Mutating a minibinder against a 2'-5' RNA ligase

The surface our binder covers is largely hydrophobic: an exposed strand edge, the loop that follows it, and the face of a neighboring helix. It belongs to a 2'-5' RNA ligase from an unclassified Chloroflexota bacterium. Every structure and binding effect here comes from calculation, with nothing measured at the bench.

The target sequence: MAVTYSIAVFFDEETEQLLRQVWRVLAQSGLSDALYLSNNRPHITLSIYKNIDLEKTIKLLCSLACEFPVMDVSFRAVAIFPNTKDVFLMPSVSVQLMDLEQKLRNAFAKITIKSDTPYFLPGEWTPHCSMANDVRPDLLLPIVQKVMNVITFPLNGKIIGLGLTSYPPVNHLHYCPFTKEEAPEANPAV

The 65-residue starting binder: SREERRKKFREKVRRKLKEIKEKGLEKVLKAPFPDDDEEFKEYLQDAIELSKEFFGDLAIVIKIK

Predicted complex (target, then binder):
Amino acid sequence: MAVTYSIAVFFDEETEQLLRQVWRVLAQSGLSDALYLSNNRPHITLSIYKNIDLEKTIKLLCSLACEFPVMDVSFRAVAIFPNTKDVFLMPSVSVQLMDLEQKLRNAFAKITIKSDTPYFLPGEWTPHCSMANDVRPDLLLPIVQKVMNVITFPLNGKIIGLGLTSYPPVNHLHYCPFTKEEAPEANPAV
Amino acid sequence: SREERRKKFREKVRRKLKEIKEKGLEKVLKAPFPDDDEEFKEYLQDAIELSKEFFGDLAIVIKIK
């Protein structure tokens, strides 16, 4: 039995509901329904592992989440992976999100030998929020067009925490909110 | 013409893919897709075909708003 574990960031409630609405529209239009019918949530995956120590992983994630504040995110583009036939939104990648992904990868290197896929090696990570996965080739264009029609770009939101999921089937194993306080913005003298 | 615009697009895409591969850049193709639905379909199919010649795991950006 091969179970896959993913570590992802999740959005504020309003952003999540808007992204779930895109999933719903695609399903109701007969274009793609797998995400809508799944137990998944809109997310940006940071890393994927085949084998983990569950207790150590949860402790690591929550320790890491305490080091980061809530982050801004903006979606400005629709994109595809033509090889896997996925349609997705491309998030803005803040310095904070890059730092989080780097620290996560470094921390897991200390407790695992290697579980990376090509998509999460340095230079190979293409951050994305899926709108449809593994679609029929003839539906790829209609799905892209539908996503572009439903969303008013830019879509601005917040990334509010880390989650651990397993699949298949999708199970949400743990969630660690970002809790670091940001320093107040200094009043500019100029 | 329509045929010349499509050829120019293909040349631009091939040039971008070659640069990504030669310089080890992030595997993301950004290209100027037209607004017309039928041209968009043709251009997207061209971008997909050309990307397969260079990569198996590249992202193609369709629209930036």

At the outset, the binder's C-terminal strand pairs with the target's backbone at Val78 and Ile80, while its second helix rests on the target's Ile80, Pro82 and Leu141. We compare each variant with the working design, the best so far.

1. A31I outperforms the start in silico. Neither alanine nor isoleucine at this spot in the binder's first strand steadily touches the target, so the effect is probably indirect, perhaps through isoleucine's preference for strands. The binder's Phe33, Phe40 and Val61 gain contacts with the target's Met148, Gln145 and Ala79, respectively, while Val28 and Lys63 give up contacts. This becomes the working design.

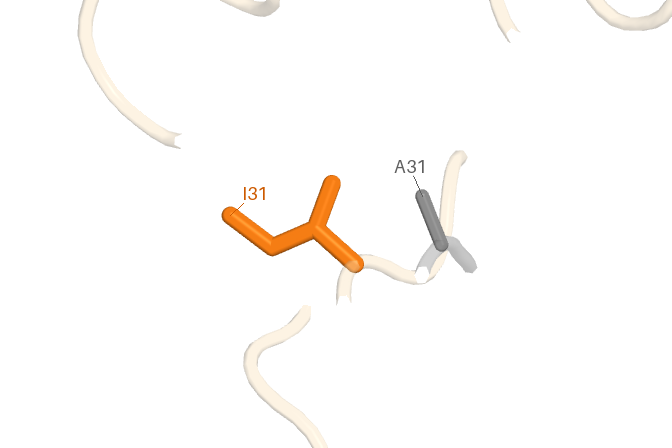
A31I, with no target residue near enough to draw; close-ups show old side chains in gray, new ones in orange and target residues in blue. These views use one predicted model apiece and draw its polar contacts as dashes; the text follows the consensus of the predictions, so the two can differ.

2. K16Q+A59E is a far poorer predicted binder, with no reliable placement on the target. Lys16, in the binder's first helix, has no steady target contact, while Ala59, in a loop, lies against the target's Phe81. A charge beside that ring could be costly, but we cannot separate the two mutations.

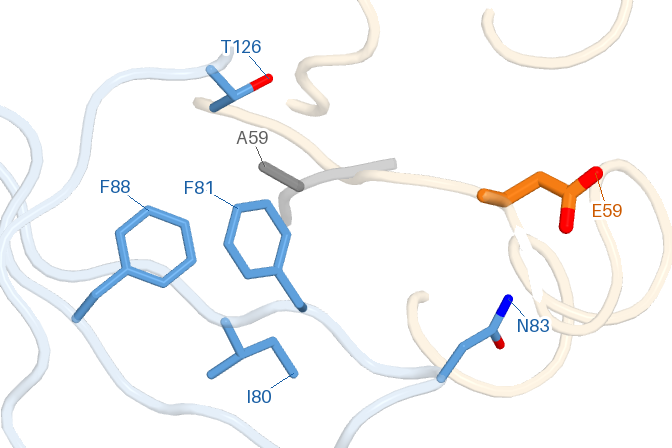
A59E overlaid on the earlier pose, near target Phe81, Asn83 and Phe88.

3. I64F is computed to be unfavorable. In the binder's terminal strand, Ile64 touches the target's Ala77, Met148 and Phe153. Phenylalanine trades Met148 for Arg76, and farther off the binder's Lys27 loses its salt bridge to the target's Glu124. The rigid ring may fit less well than a compact, branched side chain.

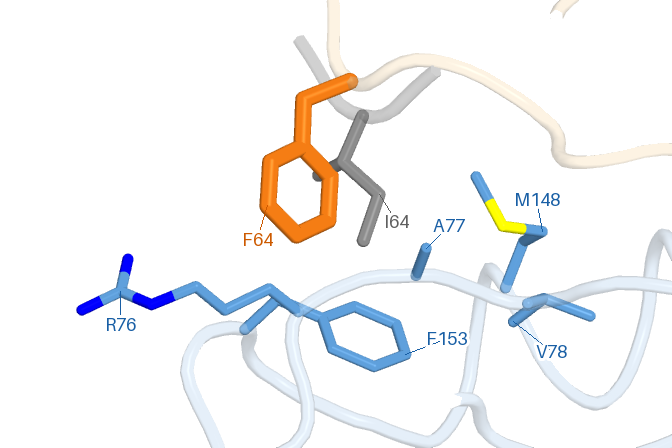
I64F among target Arg76, Ala77, Met148 and Phe153.

4. L58Q+A59E is a better predicted binder, and we carry both mutations forward. Leu58 only grazes the target's loop region, whereas Gln58 makes a backbone hydrogen bond to the target's Asn83, as Asp57 now does too. Glu59 still lies on Phe81, so glutamate there is not prohibitive in itself. The pose also shifts: the binder's Ile62 now pairs with the target's Ile80, Ile64 pairs with Val78, and Val61 reaches Phe81 and Phe88. The gain may come from this new strand register, though neither mutation can claim it alone.

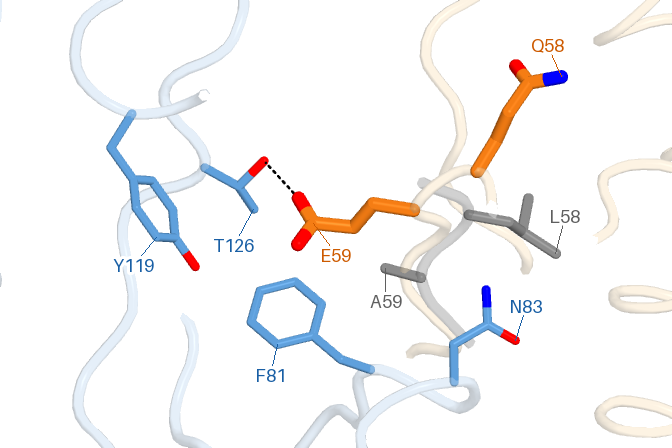
L58Q+A59E near target Phe81, Asn83 and Tyr119, with the old binder overlaid on the new pose.

5. K12E+K41A performs about level with the working design in silico, so we leave it. The binder's position 12 has no steady target contact with either charge. At 41, in the second helix, alanine touches the target's Leu141 as lysine does, suggesting that the long, charged tip contributes little.

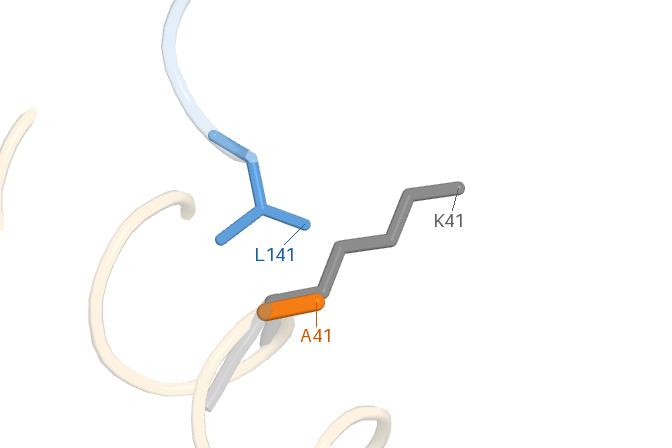
K41A beside target Leu141.

6. D37P+I64Q is computed to be strongly unfavorable, and no dependable pose emerges. In the working design, Asp37 of the second helix hydrogen-bonds to the target's Gln145, and Ile64 nestles against the target's Val144 and Met148. Proline cannot offer that side-chain bond, and glutamine brings an amide to a greasy patch. Either could contribute.

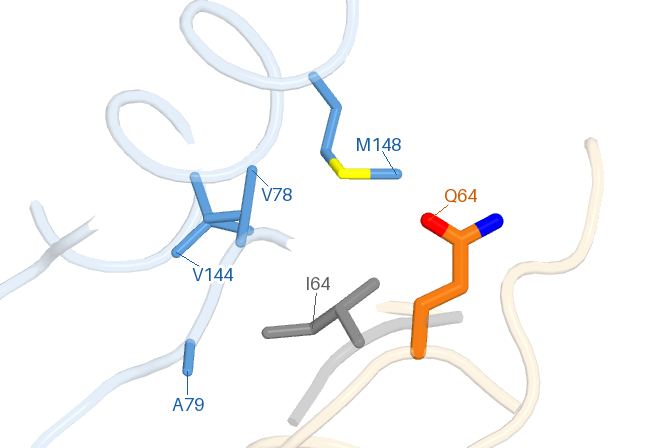
I64Q overlaid on the earlier pose, near target Val78, Val144 and Met148.

7. E59Y+I60F underperforms in silico. Tyr59 gives up glutamate's contact with the target's Phe81 and merely brushes Asn83, while Phe60 stays on the target's Pro82, like the isoleucine it replaces. The binder's Gly56 and Gln58 lose their hydrogen bonds to Asn83. Two neighboring rings may be awkward for this loop.

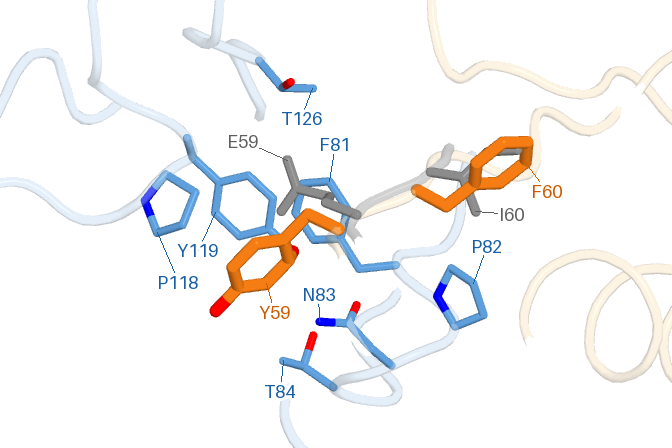
E59Y+I60F near target Phe81, Pro82, Asn83 and Tyr119.

8. D57E+V61D gives a much poorer predicted binder, whose position on the target is uncertain. Asp57, which bonds to the target's Asn83, is only lengthened. Val61, however, sits on the target's Phe81 and Phe88, and aspartate is ill suited both to that aromatic surface and to a strand. That makes V61D the likelier cause, though it is not tested alone.

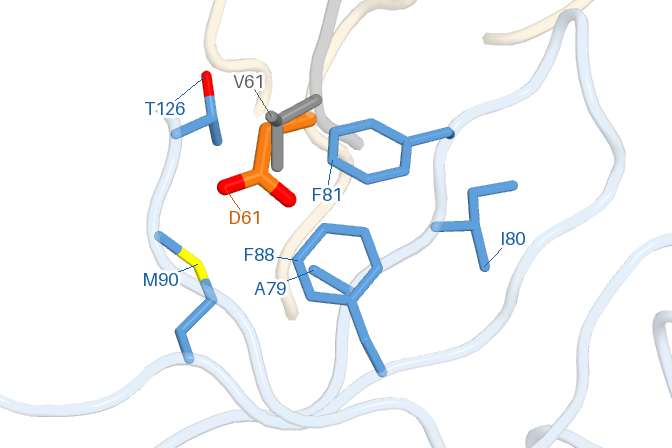
V61D overlaid on the earlier pose, near target Phe81, Phe88 and Met90.

9. K52L is computed to be roughly neutral and is not kept. Lys52, in the second helix, has no steady partner on the target, whereas leucine reaches Pro82 and Asn83. Meanwhile the binder's Ile48 loses the target's Ile80, and Gly56 and Gln58 stop bonding to Asn83. Gains and losses may simply cancel.

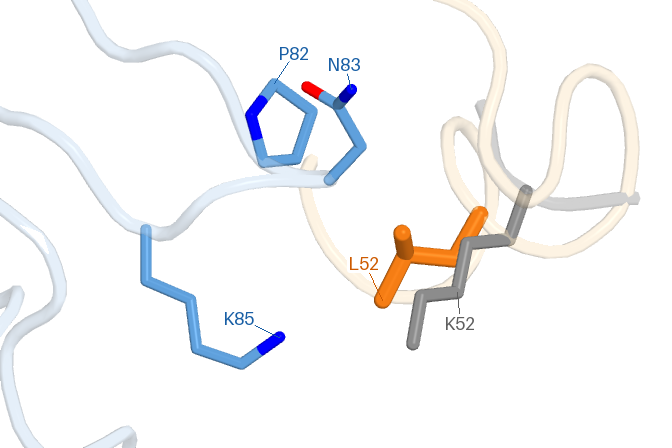
K52L near target Pro82, Asn83 and Lys85.

10. E59F underperforms by a wide margin in silico. Phenylalanine keeps glutamate's contact with the target's Phe81 and adds Tyr119, which looks attractive. The bonds from the binder's Gly56 and Gln58 to Asn83 disappear, but K52L sheds those with no net penalty. The contacts do not explain a drop this large.

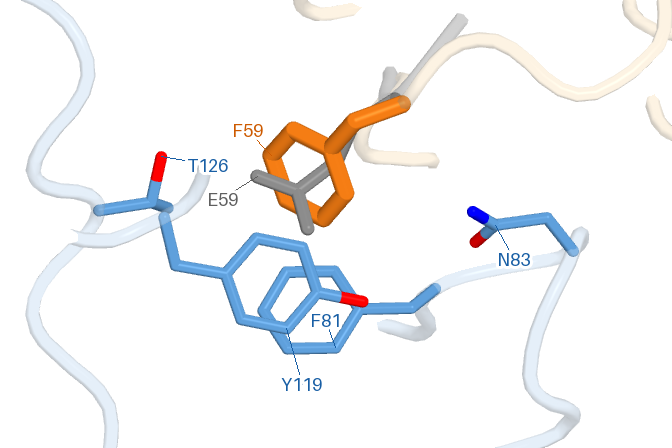
E59F near target Phe81, Asn83 and Tyr119.

11. With I64A we get a far poorer predicted binder and no trustworthy pose. Ile64 pairs with the backbone of the target's Val78 and rests its side chain on Val144 and Met148. Alanine could still make the backbone bond, so the loss probably reflects missing hydrophobic bulk and a weaker preference for strands. This could also account for variant 6.

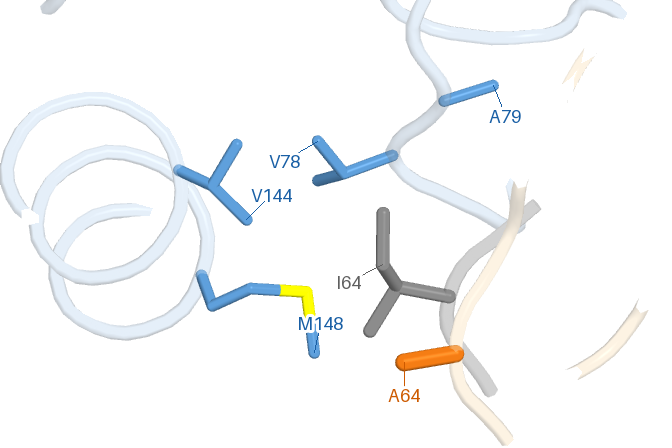
I64A overlaid on the earlier pose, near target Val78, Val144 and Met148.

12. I60L is neither a better nor a poorer predicted binder, and Ile60 stays. Isoleucine sits on the target's Pro82, while leucine only skims Ile80, Phe81 and Pro82. The binder's Gly56 and Gln58 again release Asn83. This loop position apparently tolerates a looser fit from a side chain of the same size.

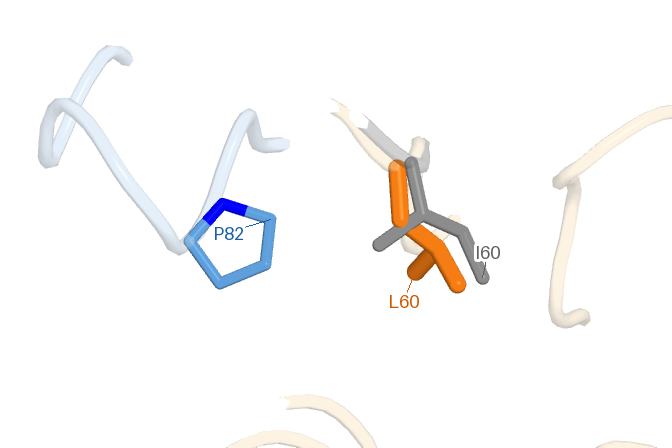
I60L beside target Pro82.

13. I48Q is computed to be highly unfavorable, leaving the binder without a convincing pose. Ile48 projects from the second helix onto the target's Ile80 and Pro82. Glutamine suits helices well, so the likely problem is a polar group against nonpolar side chains that offer it no hydrogen bonds.

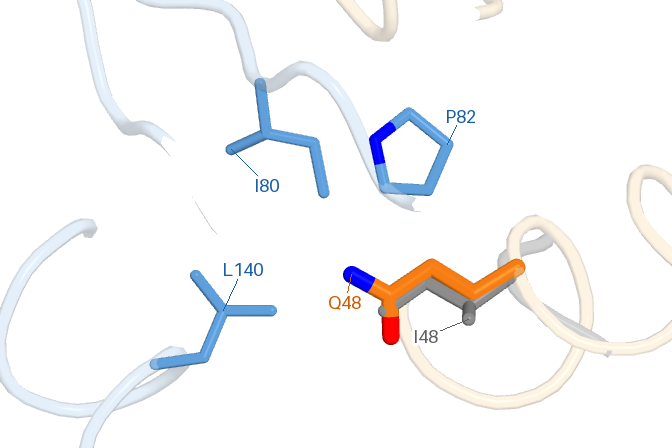
I48Q overlaid on the earlier pose, near target Ile80, Pro82 and Leu140.

14. K41R leaves predicted binding essentially unchanged, and we retain lysine. Arginine touches the target's Leu141 just as lysine and alanine do, and added contacts elsewhere, such as the binder's Lys65 on the target's Met148, bring no clear benefit. Position 41 seems undemanding.

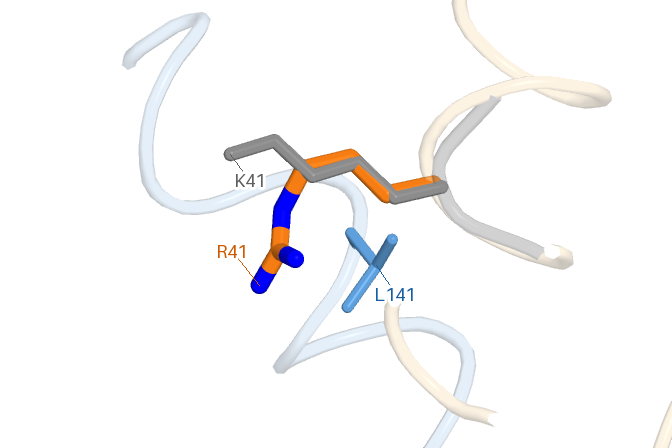
K41R beside target Leu141.

15. I48T+I60M underperforms the working design in silico. Thr48 keeps the target's Pro82 but loses Ile80, and Met60 has only a glancing touch where isoleucine rests on Pro82. Along the target's helix, the binder's Phe40 and Leu44 lose contacts while Phe33 and Asp37 gain some. A smaller, more polar residue at 48 is a plausible cause, but methionine may share the blame.

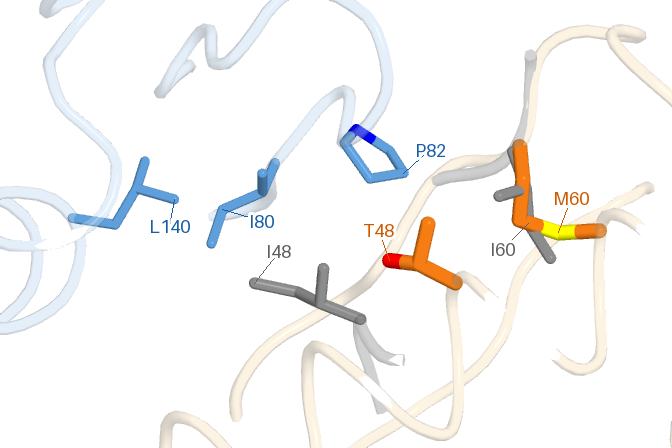
I48T+I60M near target Ile80, Pro82 and Leu140.

16. D37P+I48L is computed to be about neutral and is not adopted. Pro37 loses aspartate's hydrogen bond and scarcely meets the target's Gln145. Leu48 keeps the target's Pro82 and exchanges Ile80 for Leu140, while the binder's Leu44 picks up Ile80. Leucine plausibly preserves the hydrophobic cover that glutamine and threonine cannot. Since Pro37 is tolerated here, I64Q looks the more likely problem in variant 6.

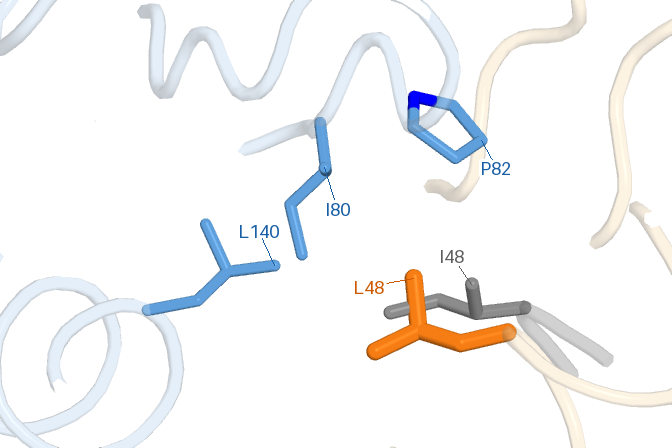
I48L near target Ile80, Pro82 and Leu140.

The best design overall is variant 4, carrying A31I+L58Q+A59E. It is a far better predicted binder than the start, and its interface is modelled with confidence.

Its sequence: SREERRKKFREKVRRKLKEIKEKGLEKVLKIPFPDDDEEFKEYLQDAIELSKEFFGDQEIVIKIK

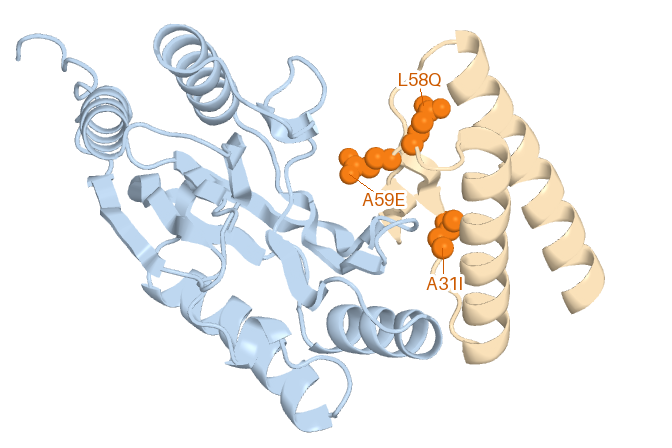
The final complex, with the target in pale blue, the binder in pale orange and side chains that differ from the start as orange spheres.

So what does this target want? The predictions favor a binder strand paired along its exposed edge, with the binder's Ile62 opposite Ile80 and Ile64 opposite Val78, supported by aliphatic side chains. The clearest preferences are isoleucine at 64, against the target's Val144 and Met148, and isoleucine or leucine at 48, against Pro82 and its neighbors. Val61 on the target's Phe81 and Phe88 probably belongs with them. The binder's Phe33, Phe40 and Leu44 cover the target's helix, although none is mutated here.

Around that core, the predictions favor isoleucine at 31 and the Gln58 and Glu59 pair in the loop beside the target's Asn83. They leave room for variation at binder positions 41 and 52, and for leucine at 60. They weigh against polar or undersized residues in the hydrophobic core, and against aromatic rings at 59, even when a ring adds contact with the target.